# Reading a nanobody interface with a DUF4166 protein

The target is a bacterial DUF4166 domain-containing protein.

Target sequence: MPGKLESLRKMLSEGRVGFAADEVMSGTHQFLAGAGPEGEFPLEFRVTWGARHLGRWLNPFGGEFMTNFLHGRITAGGLVEDVACQGALELRYFTTASIRYRFEFTDNEGTRYRYLGEKVNIRPWNLHRSHTTCYGTITNLDTGQDISRSIVYFRLSRLPGFLASFRLA

Starting nanobody, numbered sequentially along the chain: EVQLVESGGGLVKPGGSLRLSCAASGFTFGRFINFWFRQAPGKEREFVSAIDRRGSTKYADSVKGRFTISRDNAKNSLYLQMNSLRAEDTAVYYCVTMQTPLLFPTLYWGQGTLVTVSS

The two are predicted to dock like this:
Amino acid sequence: MPGKLESLRKMLSEGRVGFAADEVMSGTHQFLAGAGPEGEFPLEFRVTWGARHLGRWLNPFGGEFMTNFLHGRITAGGLVEDVACQGALELRYFTTASIRYRFEFTDNEGTRYRYLGEKVNIRPWNLHRSHTTCYGTITNLDTGQDISRSIVYFRLSRLPGFLASFRLA
Amino acid sequence: EVQLVESGGGLVKPGGSLRLSCAASGFTFGRFINFWFRQAPGKEREFVSAIDRRGSTKYADSVKGRFTISRDNAKNSLYLQMNSLRAEDTAVYYCVTMQTPLLFPTLYWGQGTLVTVSS
């Protein structure tokens, strides 16, 4: 028993290696009826995501398997412009064949929102589309109500910059 | 096909030095993040050193000041210079590269090279 506690403390305190990458997703969102102005508005998030500990990130039996930190900036037209966001990105290839973006942000009046987006139906033969298209929902966390639906894309013109952004964290 | 071949392992006395090499085929080291990991008998795999595209490096506390990671892009090779070796450095050392072949970060591992530090 004492040896296990000491081993856990050592593991938690020892030097760790992680990675980070920068990603831009852009597209549009549309407010649900009564939740905001009619029409399509720009939606863009510029985020850094990665893992702080590769060992935990690769462990399928730990709670951090393929789960990444995420932070950055979001603009949702008609709602917020260039505000901070923070949350997670989950690479769910082996469970739901999806990539999930889940992060929160706050407007100038202090209202909290959550973006929940997914890249779905990921197959080896459809990666051009499945990795580049993300369907999302913005929810007002203070009321619990969904306020908009969105589609954002990873633009292939940004691919060289994305690949070049991978770095130690 | 991504292949990594480590070399340079062997038996060395405490306080000695070894230089590990890793030759890559099917990809280019200079464009991604590259690592050395090690695994001692009966223990979990542990991080040793890493280098990214910009040349930024990181080391495990246990090897800082003794080990140096480097990369030669012209030879497409990764190196680990190990100085002041200790018995606890005895392990199989793995060359590892992170690539994004499916826009998905993936680690590729070599077969490993054994380093034994013993009197």

All structures and binding outcomes here are computed predictions, not measurements.

## CDR2 and its neighbouring loops

Step 1. True or false: A50->V + M98->Q makes the nanobody a weaker predicted binder.

Prediction: True, it becomes far weaker, so the starting design remains the current lead. There, binder A50 in CDR2 rests against target L168, and binder M98 in CDR3 meets target F19 and F166. The variant has no reliable placement. Valine may crowd its site, or polar glutamine may suit the aromatic rings poorly.

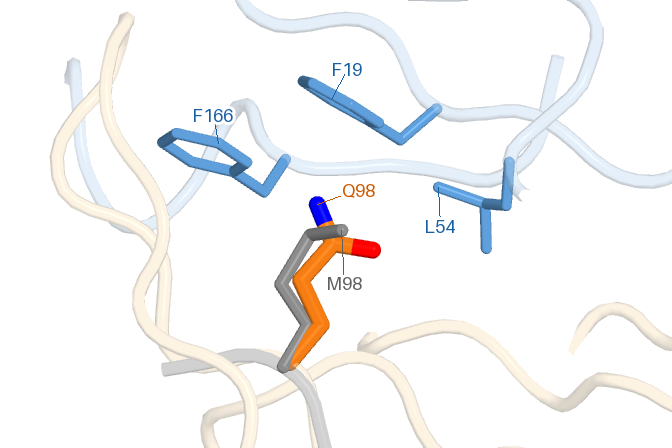
M98->Q overlaid on the earlier pose near target F19, L54 and F166, with the old side chain gray, the new one orange and target residues blue. Throughout, dashed lines are the polar contacts of just the one model drawn; the text follows the consensus of the predictions, so the two can differ.

Step 2. What happens to modelled binding when the nanobody carries A50->F + L107->N?

Prediction: Binding probably deteriorates sharply. A bulky ring replaces the methyl group beside target L168, and CDR3 loses the leucine that meets target L58. No dependable complex emerges, so crowding and lost hydrophobic contact both remain possible causes.

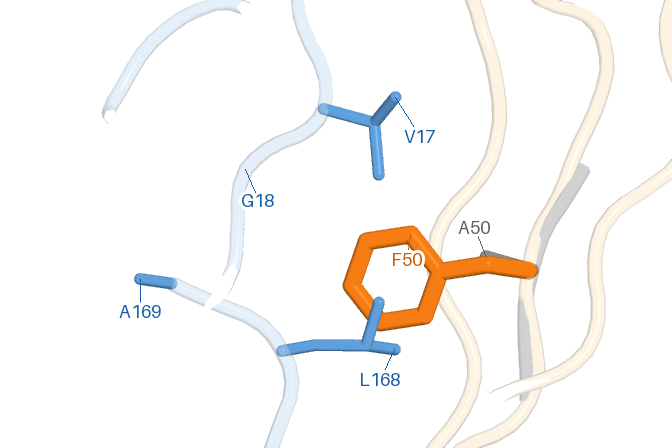
A50->F overlaid on the earlier pose near target V17, G18, L168 and A169.

Step 3. Is F29->L + I33->T + S56->R bad news for predicted binding?

Prediction: Yes, binding suffers badly. In the current lead, binder F29 has no consistent target contact and S56 only grazes target L168, whereas I33 in CDR1 lies against target F166, R167 and L168. Polar threonine at 33 is a natural suspect, but the variant's position is uncertain and the edits cannot be separated.

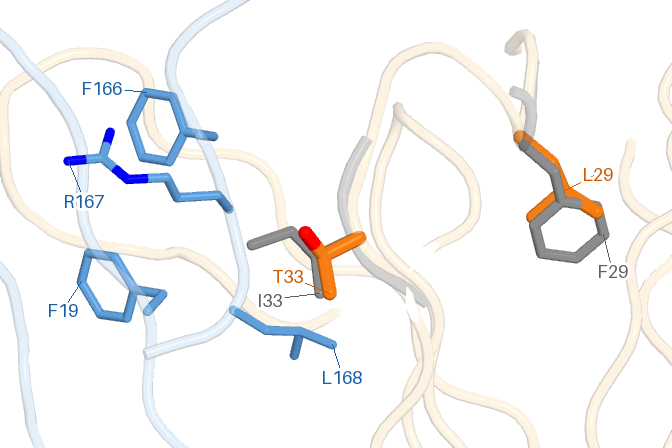
I33->T + F29->L overlaid on the earlier pose, with target F19, F166, R167 and L168.

Step 4. True or false: D52->E + F104->W weakens computed binding.

Prediction: True, and by a wide margin. Binder D52 sits against target R167 and L168 and hydrogen-bonds to the L168 backbone, while binder F104 meets target L91 and Y93. Both edits keep the chemical class but add size, which may disturb a close fit. The variant docks too uncertainly to tell.

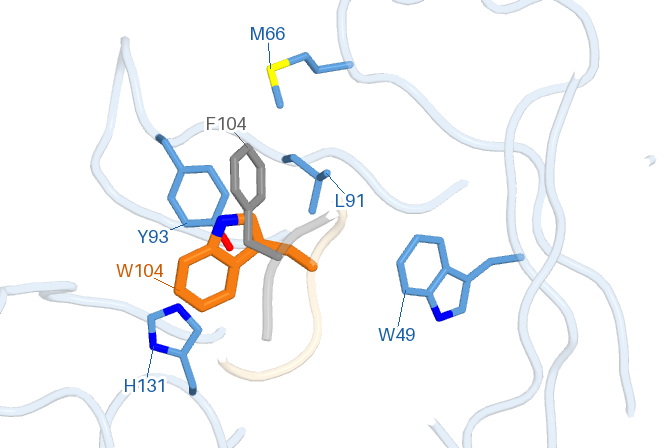
F104->W with target W49, M66, L91, Y93 and H131.

Step 5. How does predicted binding respond to I33->V + D52->S + R53->K?

Prediction: It probably falls steeply. The edits shorten three binder side chains that together cover target A164 and F166 through L168, and no trustworthy pose remains. Valine may leave a gap, and serine may not reach the backbone that aspartate bonds to.

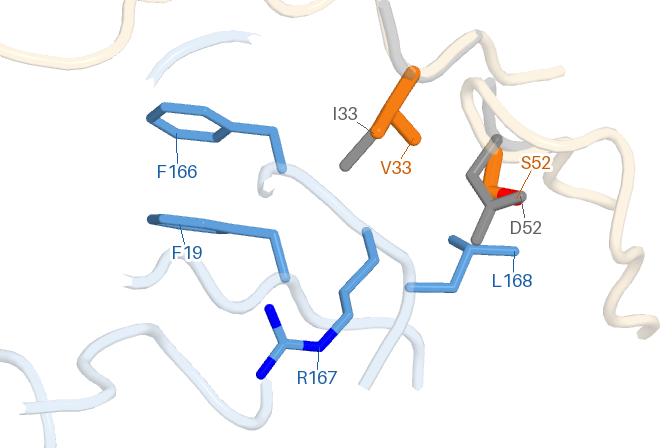
I33->V + D52->S overlaid on the earlier pose near target F19, F166, R167 and L168.

## The hydrophobic face of CDR1 and CDR3

Step 6. Does F35->M + M98->V spell trouble for modelled binding?

Prediction: Yes, binding suffers greatly. Binder F35 lies against target V17 and L54, and binder M98 reaches target F19 and F166. The variant's contacts cannot be read reliably. Both replacements are still hydrophobic, which suggests that shape or reach matters in at least one place.

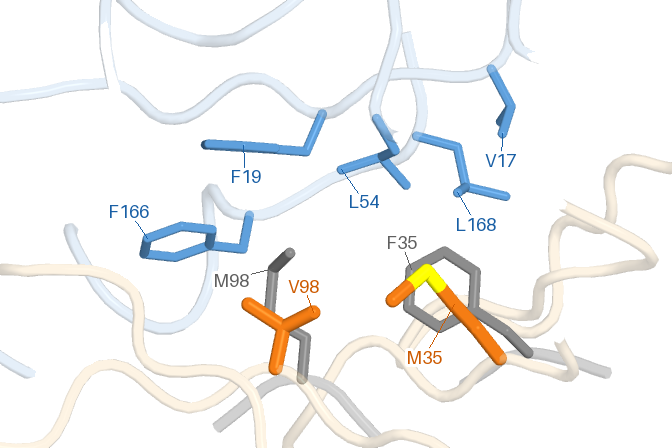
F35->M + M98->V with target V17, F19, L54, F166 and L168.

Step 7. True or false: R31->K + F35->P is expected to weaken binding.

Prediction: True, it becomes much weaker. Binder R31 only brushes target L163, and lysine keeps its charge. Proline seems the likelier problem, since it removes the ring facing target V17 and L54 and may distort the binder's backbone. No settled pose is available to check this.

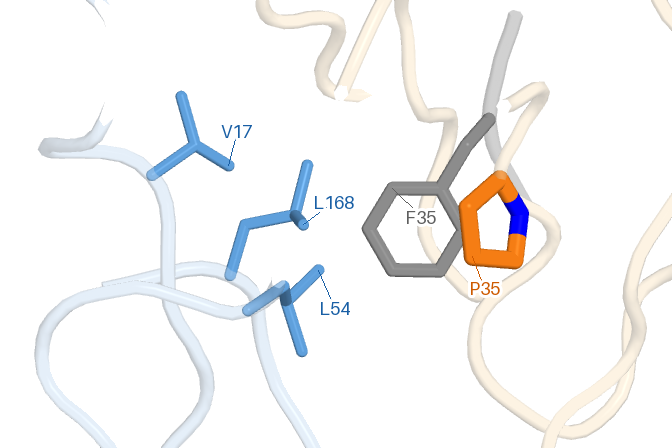
F35->P with target V17, L54 and L168.

Step 8. What happens to computed binding with R31->W + I33->D + F104->Y?

Prediction: Binding probably deteriorates severely. The edits add bulk near target L163, a charge beside target F166 and L168, and a hydroxyl near target L91 and Y93. Burying aspartate could be costly even with target R167 nearby, but the variant finds no clear placement.

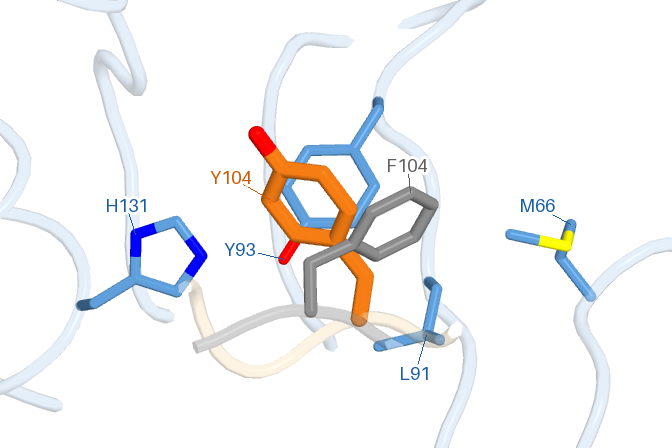
F104->Y overlaid on the earlier pose near target M66, L91, Y93 and H131.

Step 9. Is I33->L + F35->I + L103->I bad news for predicted binding?

Prediction: Yes, binding suffers. The nanobody shifts on the target. Its residue 33 trades target F166, R167 and L168 for F19, and I35 only skims target L54 and L58. Binder P105 also loses target F19.

There are gains: binder I103 keeps target H131 and adds K119, F154 and F162, framework F37 meets target G55 and L58, and framework F47 meets target L54. These apparently fail to make up for the original CDR1 fit.

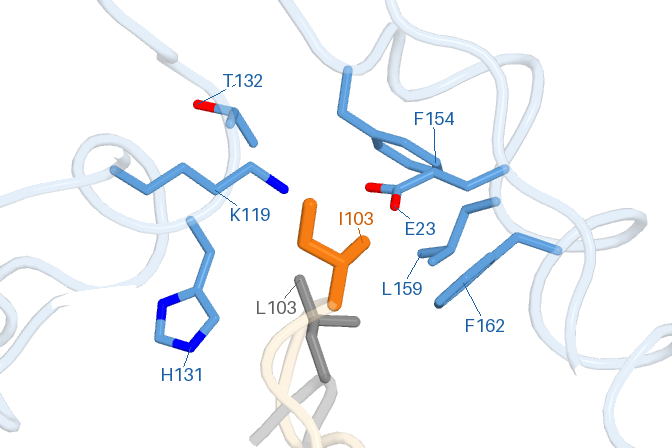
L103->I with nearby target residues including K119, H131, F154 and F162.

## The CDR3 loop and the edge of CDR2

Step 10. True or false: R53->L + R54->Q + P105->M lowers predicted affinity.

Prediction: True, it drops a long way. Binder R53 touches target A164 and R54 has no lasting contact, but binder P105 nestles among target F19, W49, W57, L91 and F166. Flexible methionine may lose both proline's compact fit and its restraint on the loop, although the variant's own arrangement is unresolved.

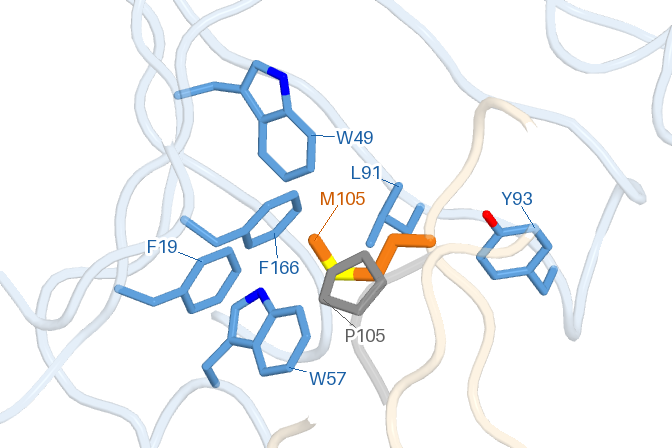
P105->M with target F19, W49, W57, L91, Y93 and F166.

Step 11. What becomes of modelled binding with I33->T + L102->G + L103->G?

Prediction: It probably weakens greatly, and the starting design is still the current lead. Glycines remove the side chains that meet target L127 and H131 and may loosen CDR3. Threonine again adds polarity beside target F166 and L168. With no convincing pose, either change could be responsible.

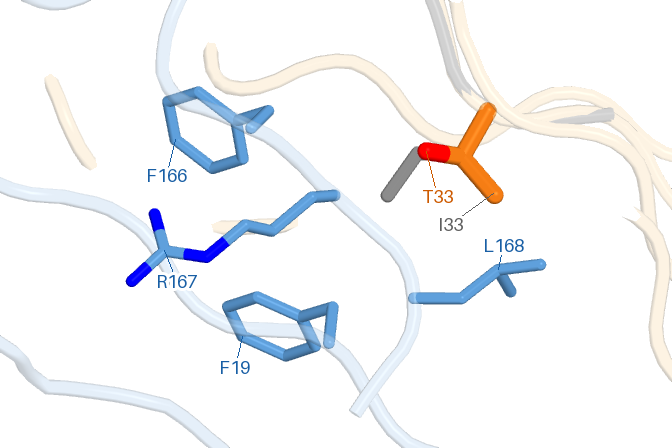
I33->T overlaid on the earlier pose near target F19, F166, R167 and L168.

Step 12. Is R53->L + S56->A bad news for computed binding?

Prediction: No, good news: binding rises, and both edits enter the current lead. Where binder R53 rested on target A164, L53 lightly touches L163, A164 and F166. Binder A56 grazes target L168, as serine did.

The unedited binder R54 gains a hydrogen bond to the backbone of target A164, so the benefit may be indirect. Leucine at 53 also appears in step 10, which points suspicion there toward the other two edits.

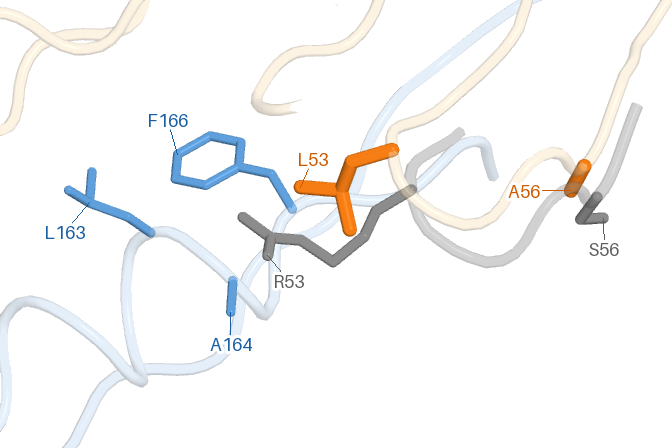
R53->L + S56->A with target L163, A164 and F166.

Step 13. True or false: adding T57->Y + L102->I to the current lead weakens predicted binding.

Prediction: True, it becomes weaker, and neither edit is kept. Binder residue 57 skims target L168 before and after. Binder I102 keeps target L127 and adds H131, while binder K58 gains contact with target V17. These contacts do not explain the decline.

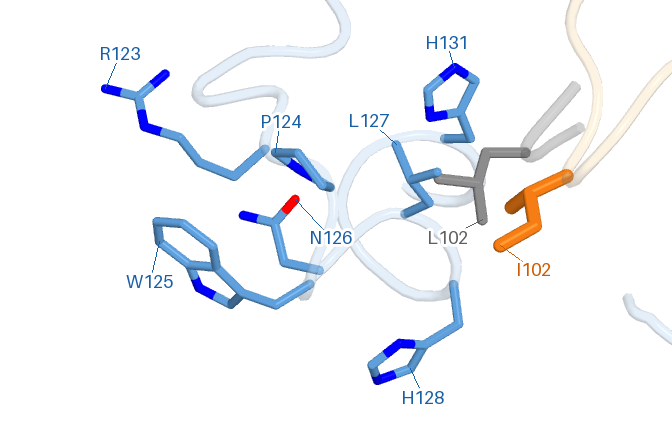
L102->I with target R123 through H128 and H131.

Step 14. What happens to modelled binding when the current lead carries L53->E + T100->V + F104->L?

Prediction: Binding probably improves, and all three edits are carried forward. Binder V100 keeps target F166 and adds L163. Binder E53 brushes target L163 and A164 but no longer F166, and binder L104 keeps target Y93 while giving up target I99.

Elsewhere, binder F32 gains target L163 and F166, binder I33 swaps target F166 for F19, and binder K58 loses a hydrogen bond to the backbone of target A169. Replacing threonine's hydroxyl with a methyl plausibly suits the nonpolar L163 and F166 patch, though no edit is tested alone.

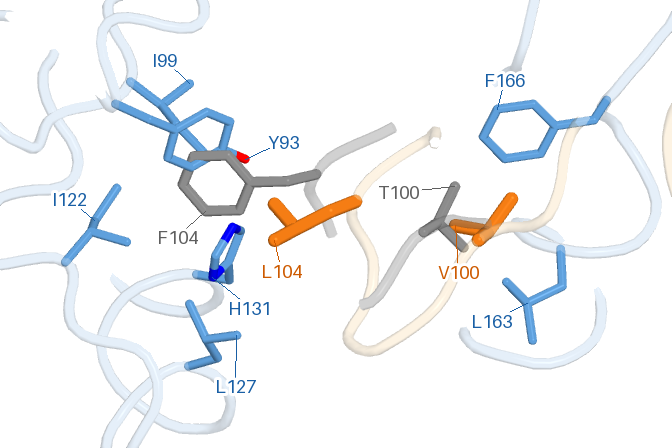
F104->L + T100->V with target residues including Y93, I99, L163 and F166.

Step 15. Does R31->G + F32->Y + V100->A spell trouble for predicted binding?

Prediction: Yes, binding suffers heavily, and the current lead stands. Binder R31 only grazes target L163, but F32 and V100 both press against target L163 and F166. An added hydroxyl and a shorter side chain may spoil that patch, or glycine may loosen CDR1. The variant has no reliable pose to distinguish these.

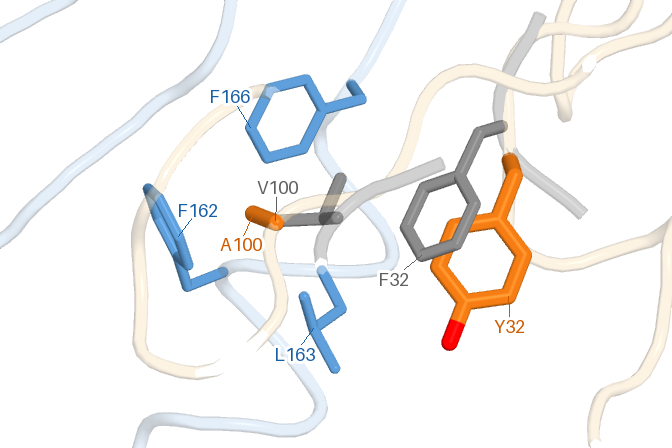
V100->A + F32->Y with target F162, L163 and F166.

## The whole interface

The best design overall comes from step 14 and differs from the start by R53->E + S56->A + T100->V + F104->L. It is predicted to bind far better than the start, with a confidently modelled interface.

Final sequence: EVQLVESGGGLVKPGGSLRLSCAASGFTFGRFINFWFRQAPGKEREFVSAIDERGATKYADSVKGRFTISRDNAKNSLYLQMNSLRAEDTAVYYCVTMQVPLLLPTLYWGQGTLVTVSS

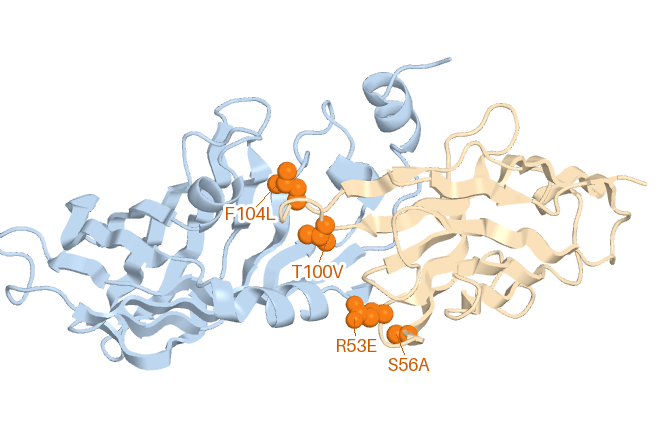
The final complex, with the target pale blue, the binder pale orange and side chains that differ from the start as orange spheres.

The predictions favor a closely fitted, mostly hydrophobic binder, though grouped edits make each position's preference an inference. In CDR1, they favor aromatic F32 against target L163 and F166, branched I33 against target F19, R167 and L168, and aromatic F35 against target V17 and L54. Framework F47 also covers target V17.

In CDR2, they favor small A50 beside target L168, with binder D52 and K58 hydrogen-bonding to the backbones of target L168 and R16, respectively. Peripheral binder positions 53 and 56 accept change.

In CDR3, they favor compact P105 among target F19, W49, W57 and F166, long M98 reaching target F19, and nonpolar V100 on target L163 and F166. Binder leucines 102, 103, 104 and 107 cover target L127, H131 with F162, Y93 and L58, respectively.

The predictions argue against enlarging binder position 50, resizing D52, replacing the rings at 35 and 105, or putting polar residues or glycine at the hydrophobic contacts.